Q: The target is a bacterial pseudouridine synthase, with this sequence: MPGVYAAGRLDADSEGLLILTDDGMLQSRIADPRHKLPKTYWAQVEGTPEDAALDALRHGVDLGDFITRPATARLIDEPAGLWPRNPPIRHRAAIPTHWIEMVIHQGKNRQVRRMTAKVGLPTLRLIRAAVGEWTLGTLQPGEWNELHV

The starting minibinder is: QKPTLRLAVIEPAKAPKLTGATSKEEVDDDGEIEIRTQMYQSKDGYSESIDLIHNKKKDKYKLEASSRGISIEVEKKNIPKNKEKIIEILEE

Co-folded model of the target and the binder:
């Protein structure tokens, strides 16, 4: 896509919303982690989230190198209209998976994955559902929407 | 000139081959530059990995297995030993 720049990146093994812009100031406003723009993730986790684990995610998790800032975390149903993952998640028949929605105001490397793992809920699939006010909506892989700001 | 945004959906990149080190420069939330090198990937290629993180400015190393919440600062000489210990955890 000539003339456009990615405003932030996703981990190579993550999925979901990528924002592109032709404006360097807008790119910086969105992508610069120092602006702490909120990010919404849907995480398919291994295991069953209990209230204590969700509360830990909400109040802060000690990851060793830092303590996470307050966040939202809630159990959700599988997101509607979700495309299949390629490659698929690992399969362990005896262990259920569940989805959680998390909103974080930090951008440390692989932060959501580290948080859920620390509370006993390893992330199998991670989808960025929103950056600031911008959301996936009904978009599917290979589709895009153009907005003017 | 009116700024535009495109909102796109991406899928995961293909898993890297296990036979070569792949490294990426990353900038964390505090603006620190780190080099992330994948040192191990689970047999399924998707779920679990061990990454080495090198902060060149501070000359510090970490080993991470984010799927298990592991992030430990290590001295360079101890990387092989600690990597093997983490592999044992991943294989349990």

A: Everything said here about structures and binding outcomes comes from computation, not from experimental measurement.

Q: What does D28V, in the binder's second strand, do?

A: The starting design has no reliable placement on the target, so D28 has no known partners. With valine, the modelled interface deteriorates. The variant cannot be placed either, which leaves the result unexplained, and the starting design stays as the current lead.

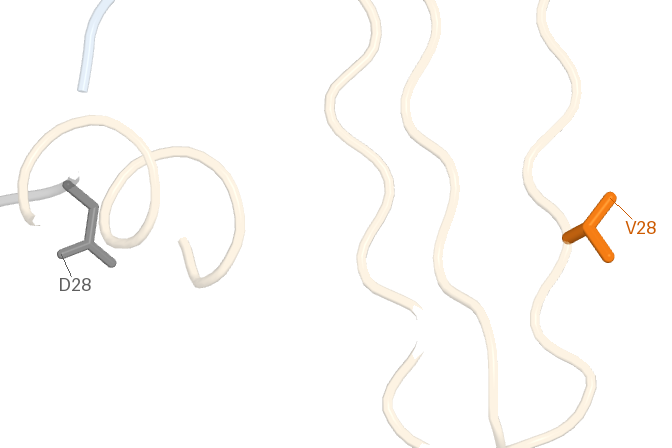
D28V, with the old binder laid onto the new pose and no target residue near enough to draw; close-ups show the old side chain in gray, the new one in orange and any target residues in blue. Each close-up shows one of several predicted models, with close polar atoms joined by dashes; only those that persist from model to model count as bonds in the text.

Q: And E48L, in the fourth strand?

A: No contacts can be assigned to E48. The modelled interface deteriorates here too. Trading this charge for a hydrophobic side chain leaves the pose unresolved.

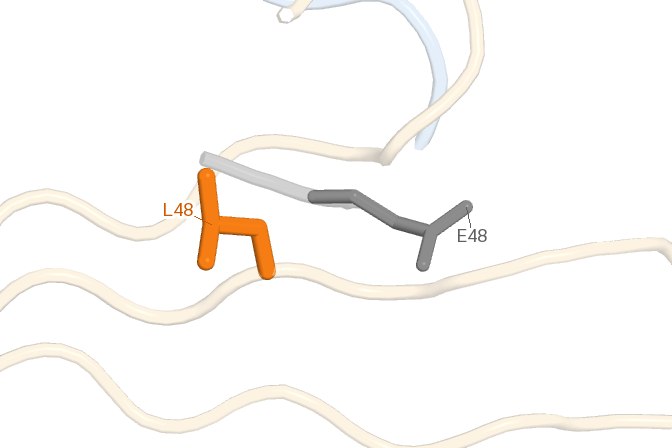
E48L, with the old binder overlaid on the new pose and no target residue in range.

Q: What about P3Y/E48Q?

A: P3 sits in a loop near the binder's N terminus, and its partners are as uncertain as those of E48. The pair makes the modelled interface deteriorate. No dependable pose emerges, and this variant cannot separate the two effects.

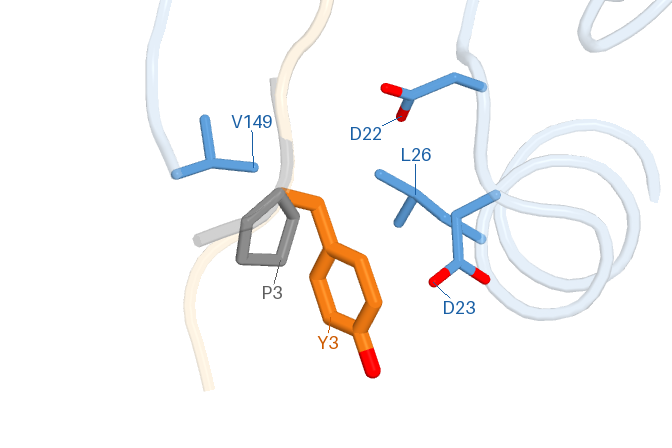
P3Y, with target residues D22, D23, L26 and V149.

Q: How does L7F/A13E fare?

A: L7 is in the binder's first strand and A13 in the following loop, neither with established contacts. Again the modelled interface deteriorates. Either the added bulk or the new charge could be responsible, but the placement is too doubtful to tell.

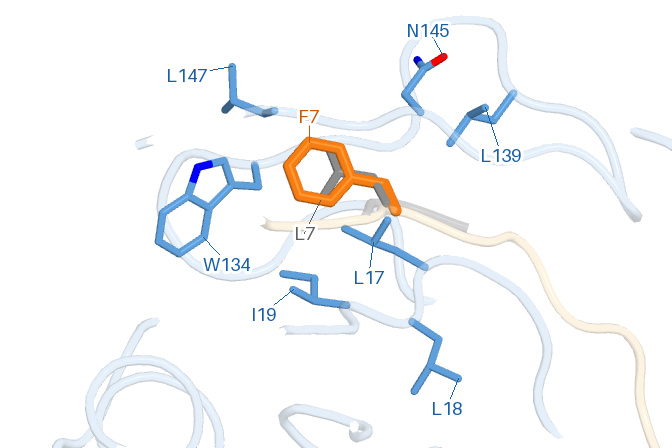
L7F, with target residues including L17, I19, W134 and L147.

Q: What happens with D44W?

A: D44 is a loop residue with no assignable partner. The modelled interface is essentially unchanged. The large aromatic ring does not settle the binder into a pose, and it is not kept.

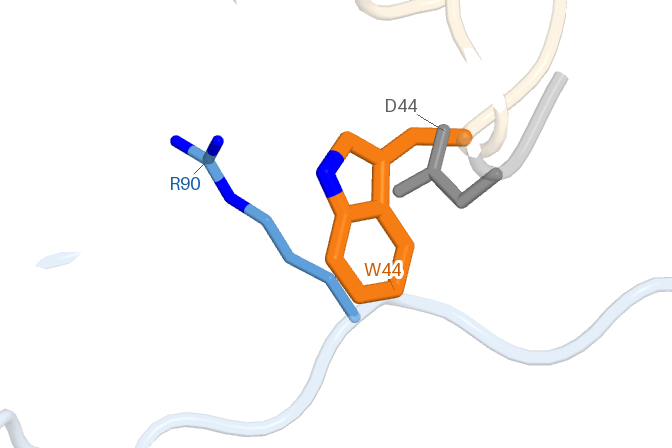
D44W, with the target's R90.

Q: And P3E?

A: What the proline touches is still unknown, and with glutamate the modelled interface deteriorates. Removing a proline loosens the backbone, but there is no trustworthy pose to link that to the result.

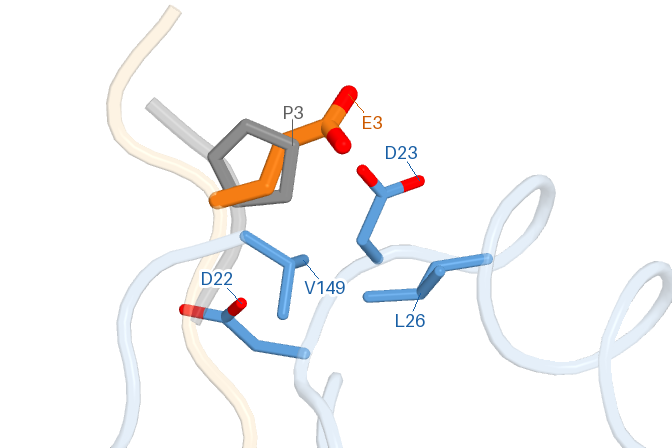
P3E, with target residues D22, D23, L26 and V149.

Q: What does P3Y do alone?

A: It replaces the same unplaced proline, and the modelled interface deteriorates, with the pose still uncertain. Tyrosine is therefore unfavorable even without E48Q. Since glutamate also loses ground, the proline's shape or rigidity may be useful.

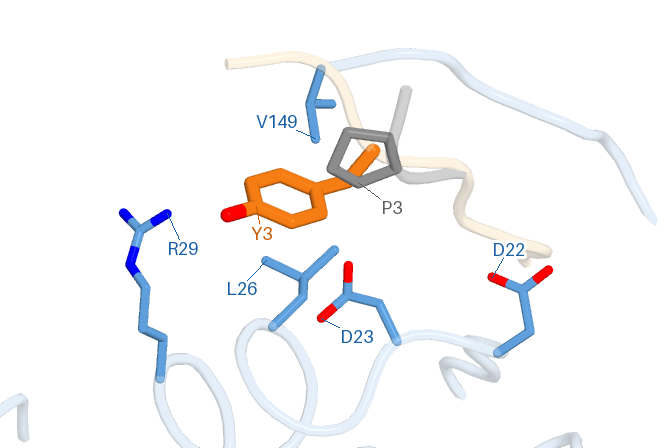
P3Y, with target residues D22, D23, L26, R29 and V149.

Q: What about S66G?

A: S66 lies in a binder loop, with no contacts to rely on. The modelled interface holds about level. Removing the side chain brings no clearer placement, so the starting design remains the current lead.

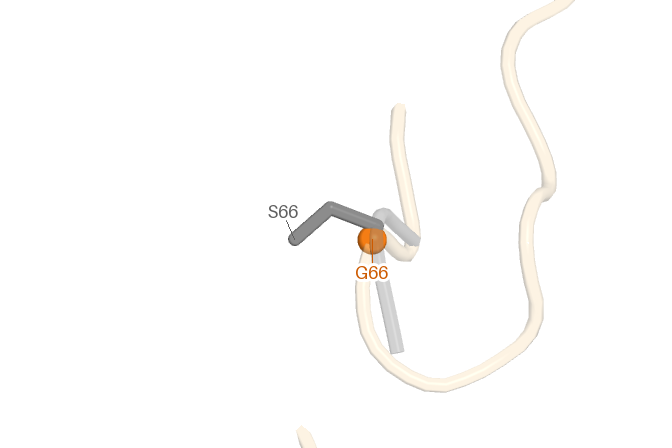
S66G, with the old binder laid onto the new pose and no target residue close enough to show.

Q: How does R6P/S71K turn out?

A: R6 is in the binder's first strand and S71 in its sixth, both without defined partners. The modelled interface deteriorates, and the pose stays unresolved. Proline lacks the backbone NH used in strand pairing, a plausible cause, though S71K may contribute.

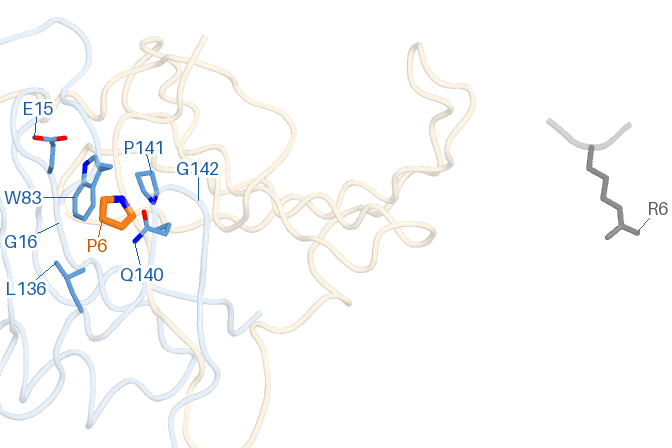
R6P, with the old binder overlaid on the new pose and target residues including E15, G16, W83 and P141.

Q: And I10L?

A: I10, just past the binder's first strand, has no known contacts. With leucine, the modelled interface improves. The binder now takes a definite pose, in which its L10 rests against the target's L10 and L18 and makes a backbone hydrogen bond with the target's G16.

Leucine is the same size as isoleucine but branches farther from the backbone, which may let it fit this hydrophobic patch while the main chains pair. This variant becomes the current lead.

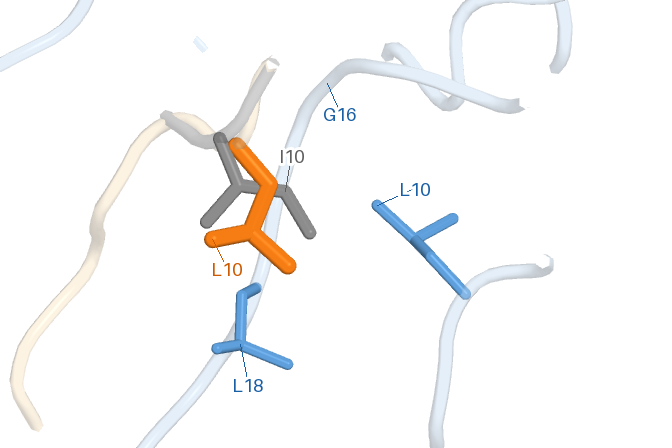
I10L, with target residues L10, G16 and L18.

Q: What does L5F do on that background?

A: In the current lead, L5 of the first strand nestles against the target's T21, L26, W134 and V149, and its backbone hydrogen-bonds to that of the target's L147. The modelled interface deteriorates sharply. The binder no longer has a reliable placement, possibly because the rigid ring is too large for the pocket.

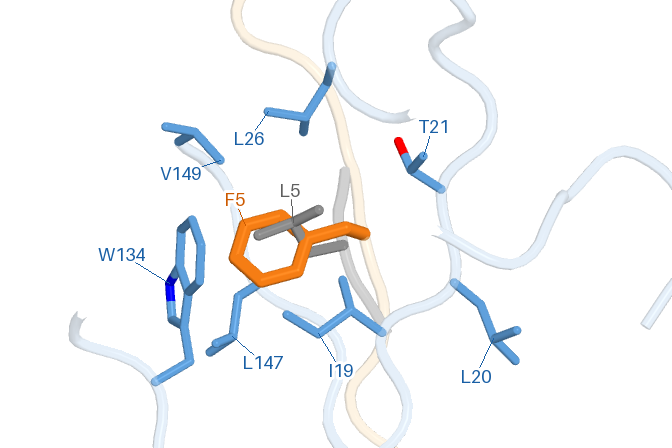
L5F, with target residues including T21, L26, W134 and V149.

Q: What about L5Q/A8W?

A: The binder's L5 occupies that same pocket, while its A8 shares a backbone hydrogen bond with the target's L18. Together the mutations make the modelled interface deteriorate severely, and the defined pose is lost. Glutamine may be too polar for the pocket, and tryptophan may crowd the paired strands. Neither is tested alone, although both variants that replace L5 are consistent with a need for leucine there.

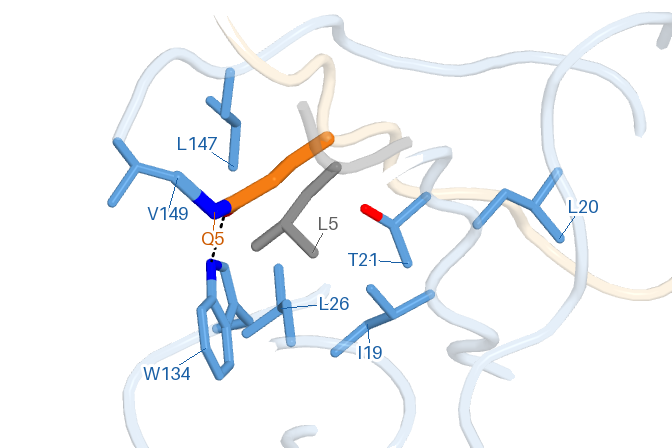
L5Q, with target residues including I19, L26, W134 and L147.

Q: How does N82I fare?

A: N82, in the binder's helix, makes no consistent contact with the target. The modelled interface stays much the same. Isoleucine finds no regular partner either, but the pose moves. The binder's D28 now meets the target's K108 and N109, and its E26 approaches the target's like-charged D11.

Meanwhile the binder's R36 leaves the target's N109, its Y46 leaves the target's L124, and its G45 loses a backbone hydrogen bond to the target's R90. The gains and losses may cancel, and N82I is not carried forward.

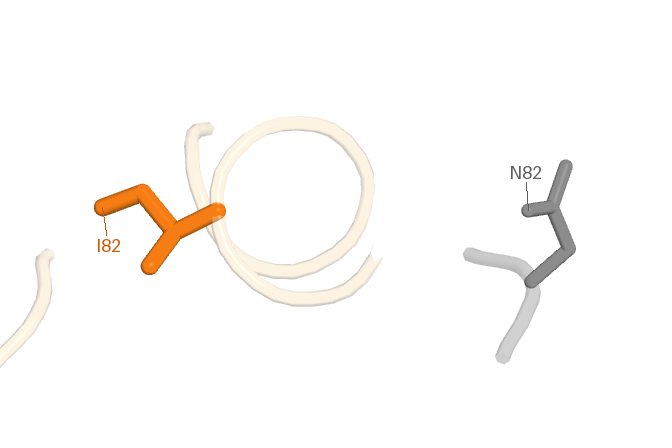
N82I, with the old binder laid onto the new pose and no target residue within drawing range.

Q: And T19Q?

A: T19 is in a binder loop and has no lasting contact with the target. The modelled interface improves greatly. Glutamine has no lasting contact either, and the differences appear elsewhere. The binder's E26 now lies against the target's A12 and hydrogen-bonds to its backbone, despite coming near the target's acidic D11. The binder's R36, G45 and Y46 lose the same contacts as with N82I.

The effect is presumably indirect, perhaps through how the loop seats the second strand, but the contacts do not establish a cause. I10L/T19Q is now the current lead.

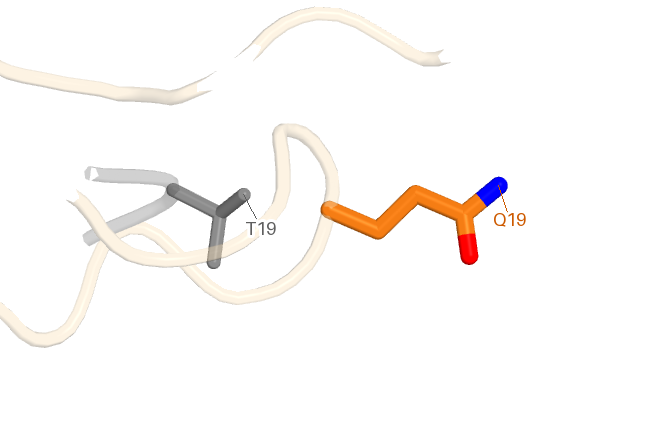
T19Q, with the old binder overlaid on the new pose and no target residue near enough to draw.

Q: What happens with A21P/T22D?

A: Both positions are in that same loop, and neither consistently touches the target. The modelled interface improves, and both mutations join the current lead. The new residues also lack regular partners, so contacts do not explain the gain. Proline might stiffen the loop and aspartate might favor a turn, but neither can be credited separately.

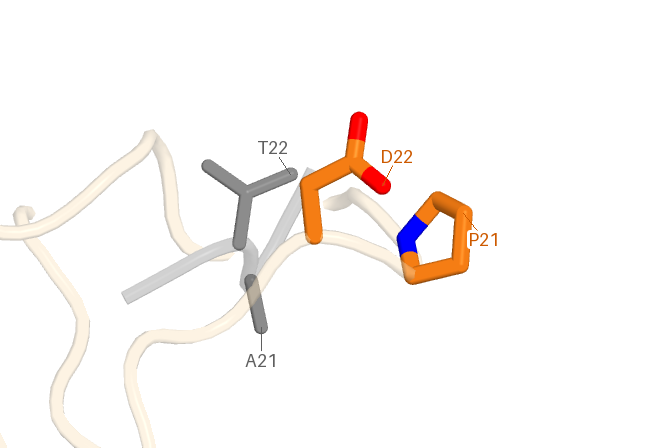
A21P/T22D, with the old binder laid onto the new pose and no target residue in range.

Q: What about R68W?

A: R68, in a binder loop, lies against the target's R90 even though both are positive. With tryptophan the modelled interface deteriorates markedly, and no dependable pose remains. Arginines can stack despite their charge, and a bulky indole may not fit the same arrangement. Nearby like charges are not necessarily a flaw to remove.

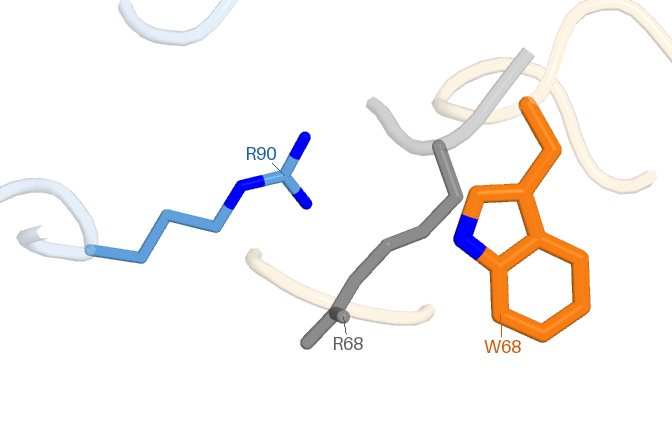
R68W, with the target's R90.

Q: And I33R?

A: I33, in the binder's third strand, touches the target's D65 and F66. The modelled interface deteriorates steeply, and the binder can no longer be placed with confidence. Arginine could in principle pair with D65, but losing a compact hydrophobic side chain beside F66 probably matters more. The current lead stands.

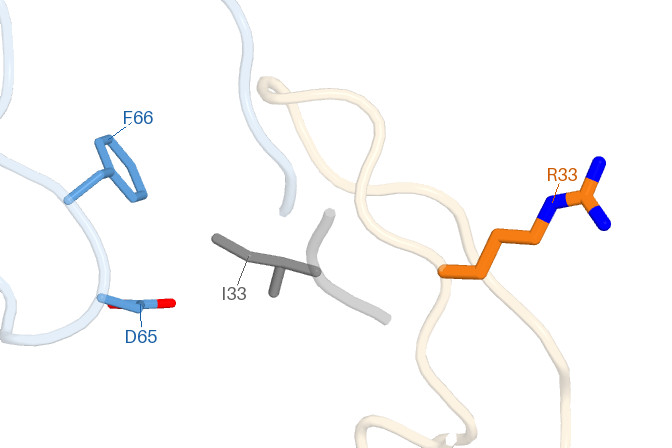
I33R, with the variant laid onto the earlier design's pose beside target residues D65 and F66.

Q: Which design comes out best overall?

A: It is the one carrying I10L/T19Q/A21P/T22D, whose modelled interface improves greatly over the start and is predicted with confidence.

Its sequence is: QKPTLRLAVLEPAKAPKLQGPDSKEEVDDDGEIEIRTQMYQSKDGYSESIDLIHNKKKDKYKLEASSRGISIEVEKKNIPKNKEKIIEILEE

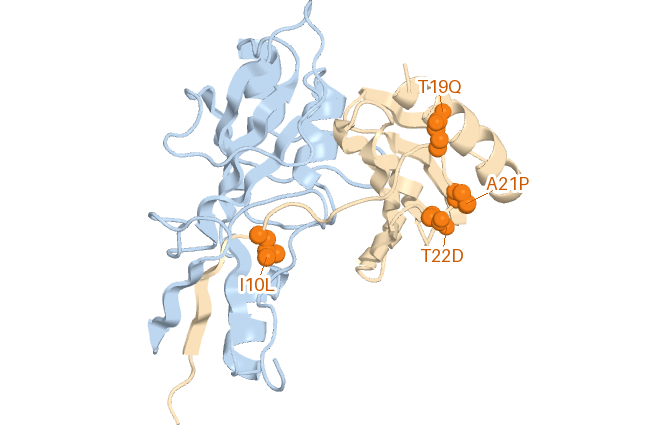
The whole final complex, with the target in pale blue, the binder in pale orange and the side chains that differ from the start as orange spheres.

Q: What does this target want from a binder?

A: The predictions favor an extended segment that pairs with the target's strands. Binder residues P3, L5 and L7 make backbone hydrogen bonds to the target's V149, L147 and N145, while binder residues R6, A8 and L10 do so with the target's L20, L18 and G16. Along this segment, the favored side chains are leucine at 5 and 7, both beside the target's I19 and W134, and leucine rather than isoleucine at 10. The binder's R6 adds a salt bridge to the target's E146.

A second surface relies on complementary charge. The binder's D28, D30, D51 and E64 pair with the target's R9, K108, R110 and R114, respectively, and its K62 with the target's D65, although no variant tests these pairs in a well-defined pose. The predictions also favor keeping hydrophobic isoleucine at 33 and arginine at 68. Away from the contacts, they favor Q19 and the P21/D22 pair in the binder's loop.

The clearest things they argue against are an aromatic ring at 5, arginine at 33 and tryptophan at 68. A polar residue at 5, proline at 6 and extra bulk at 7 or 8 also look unfavorable, though that evidence comes only from combined mutations.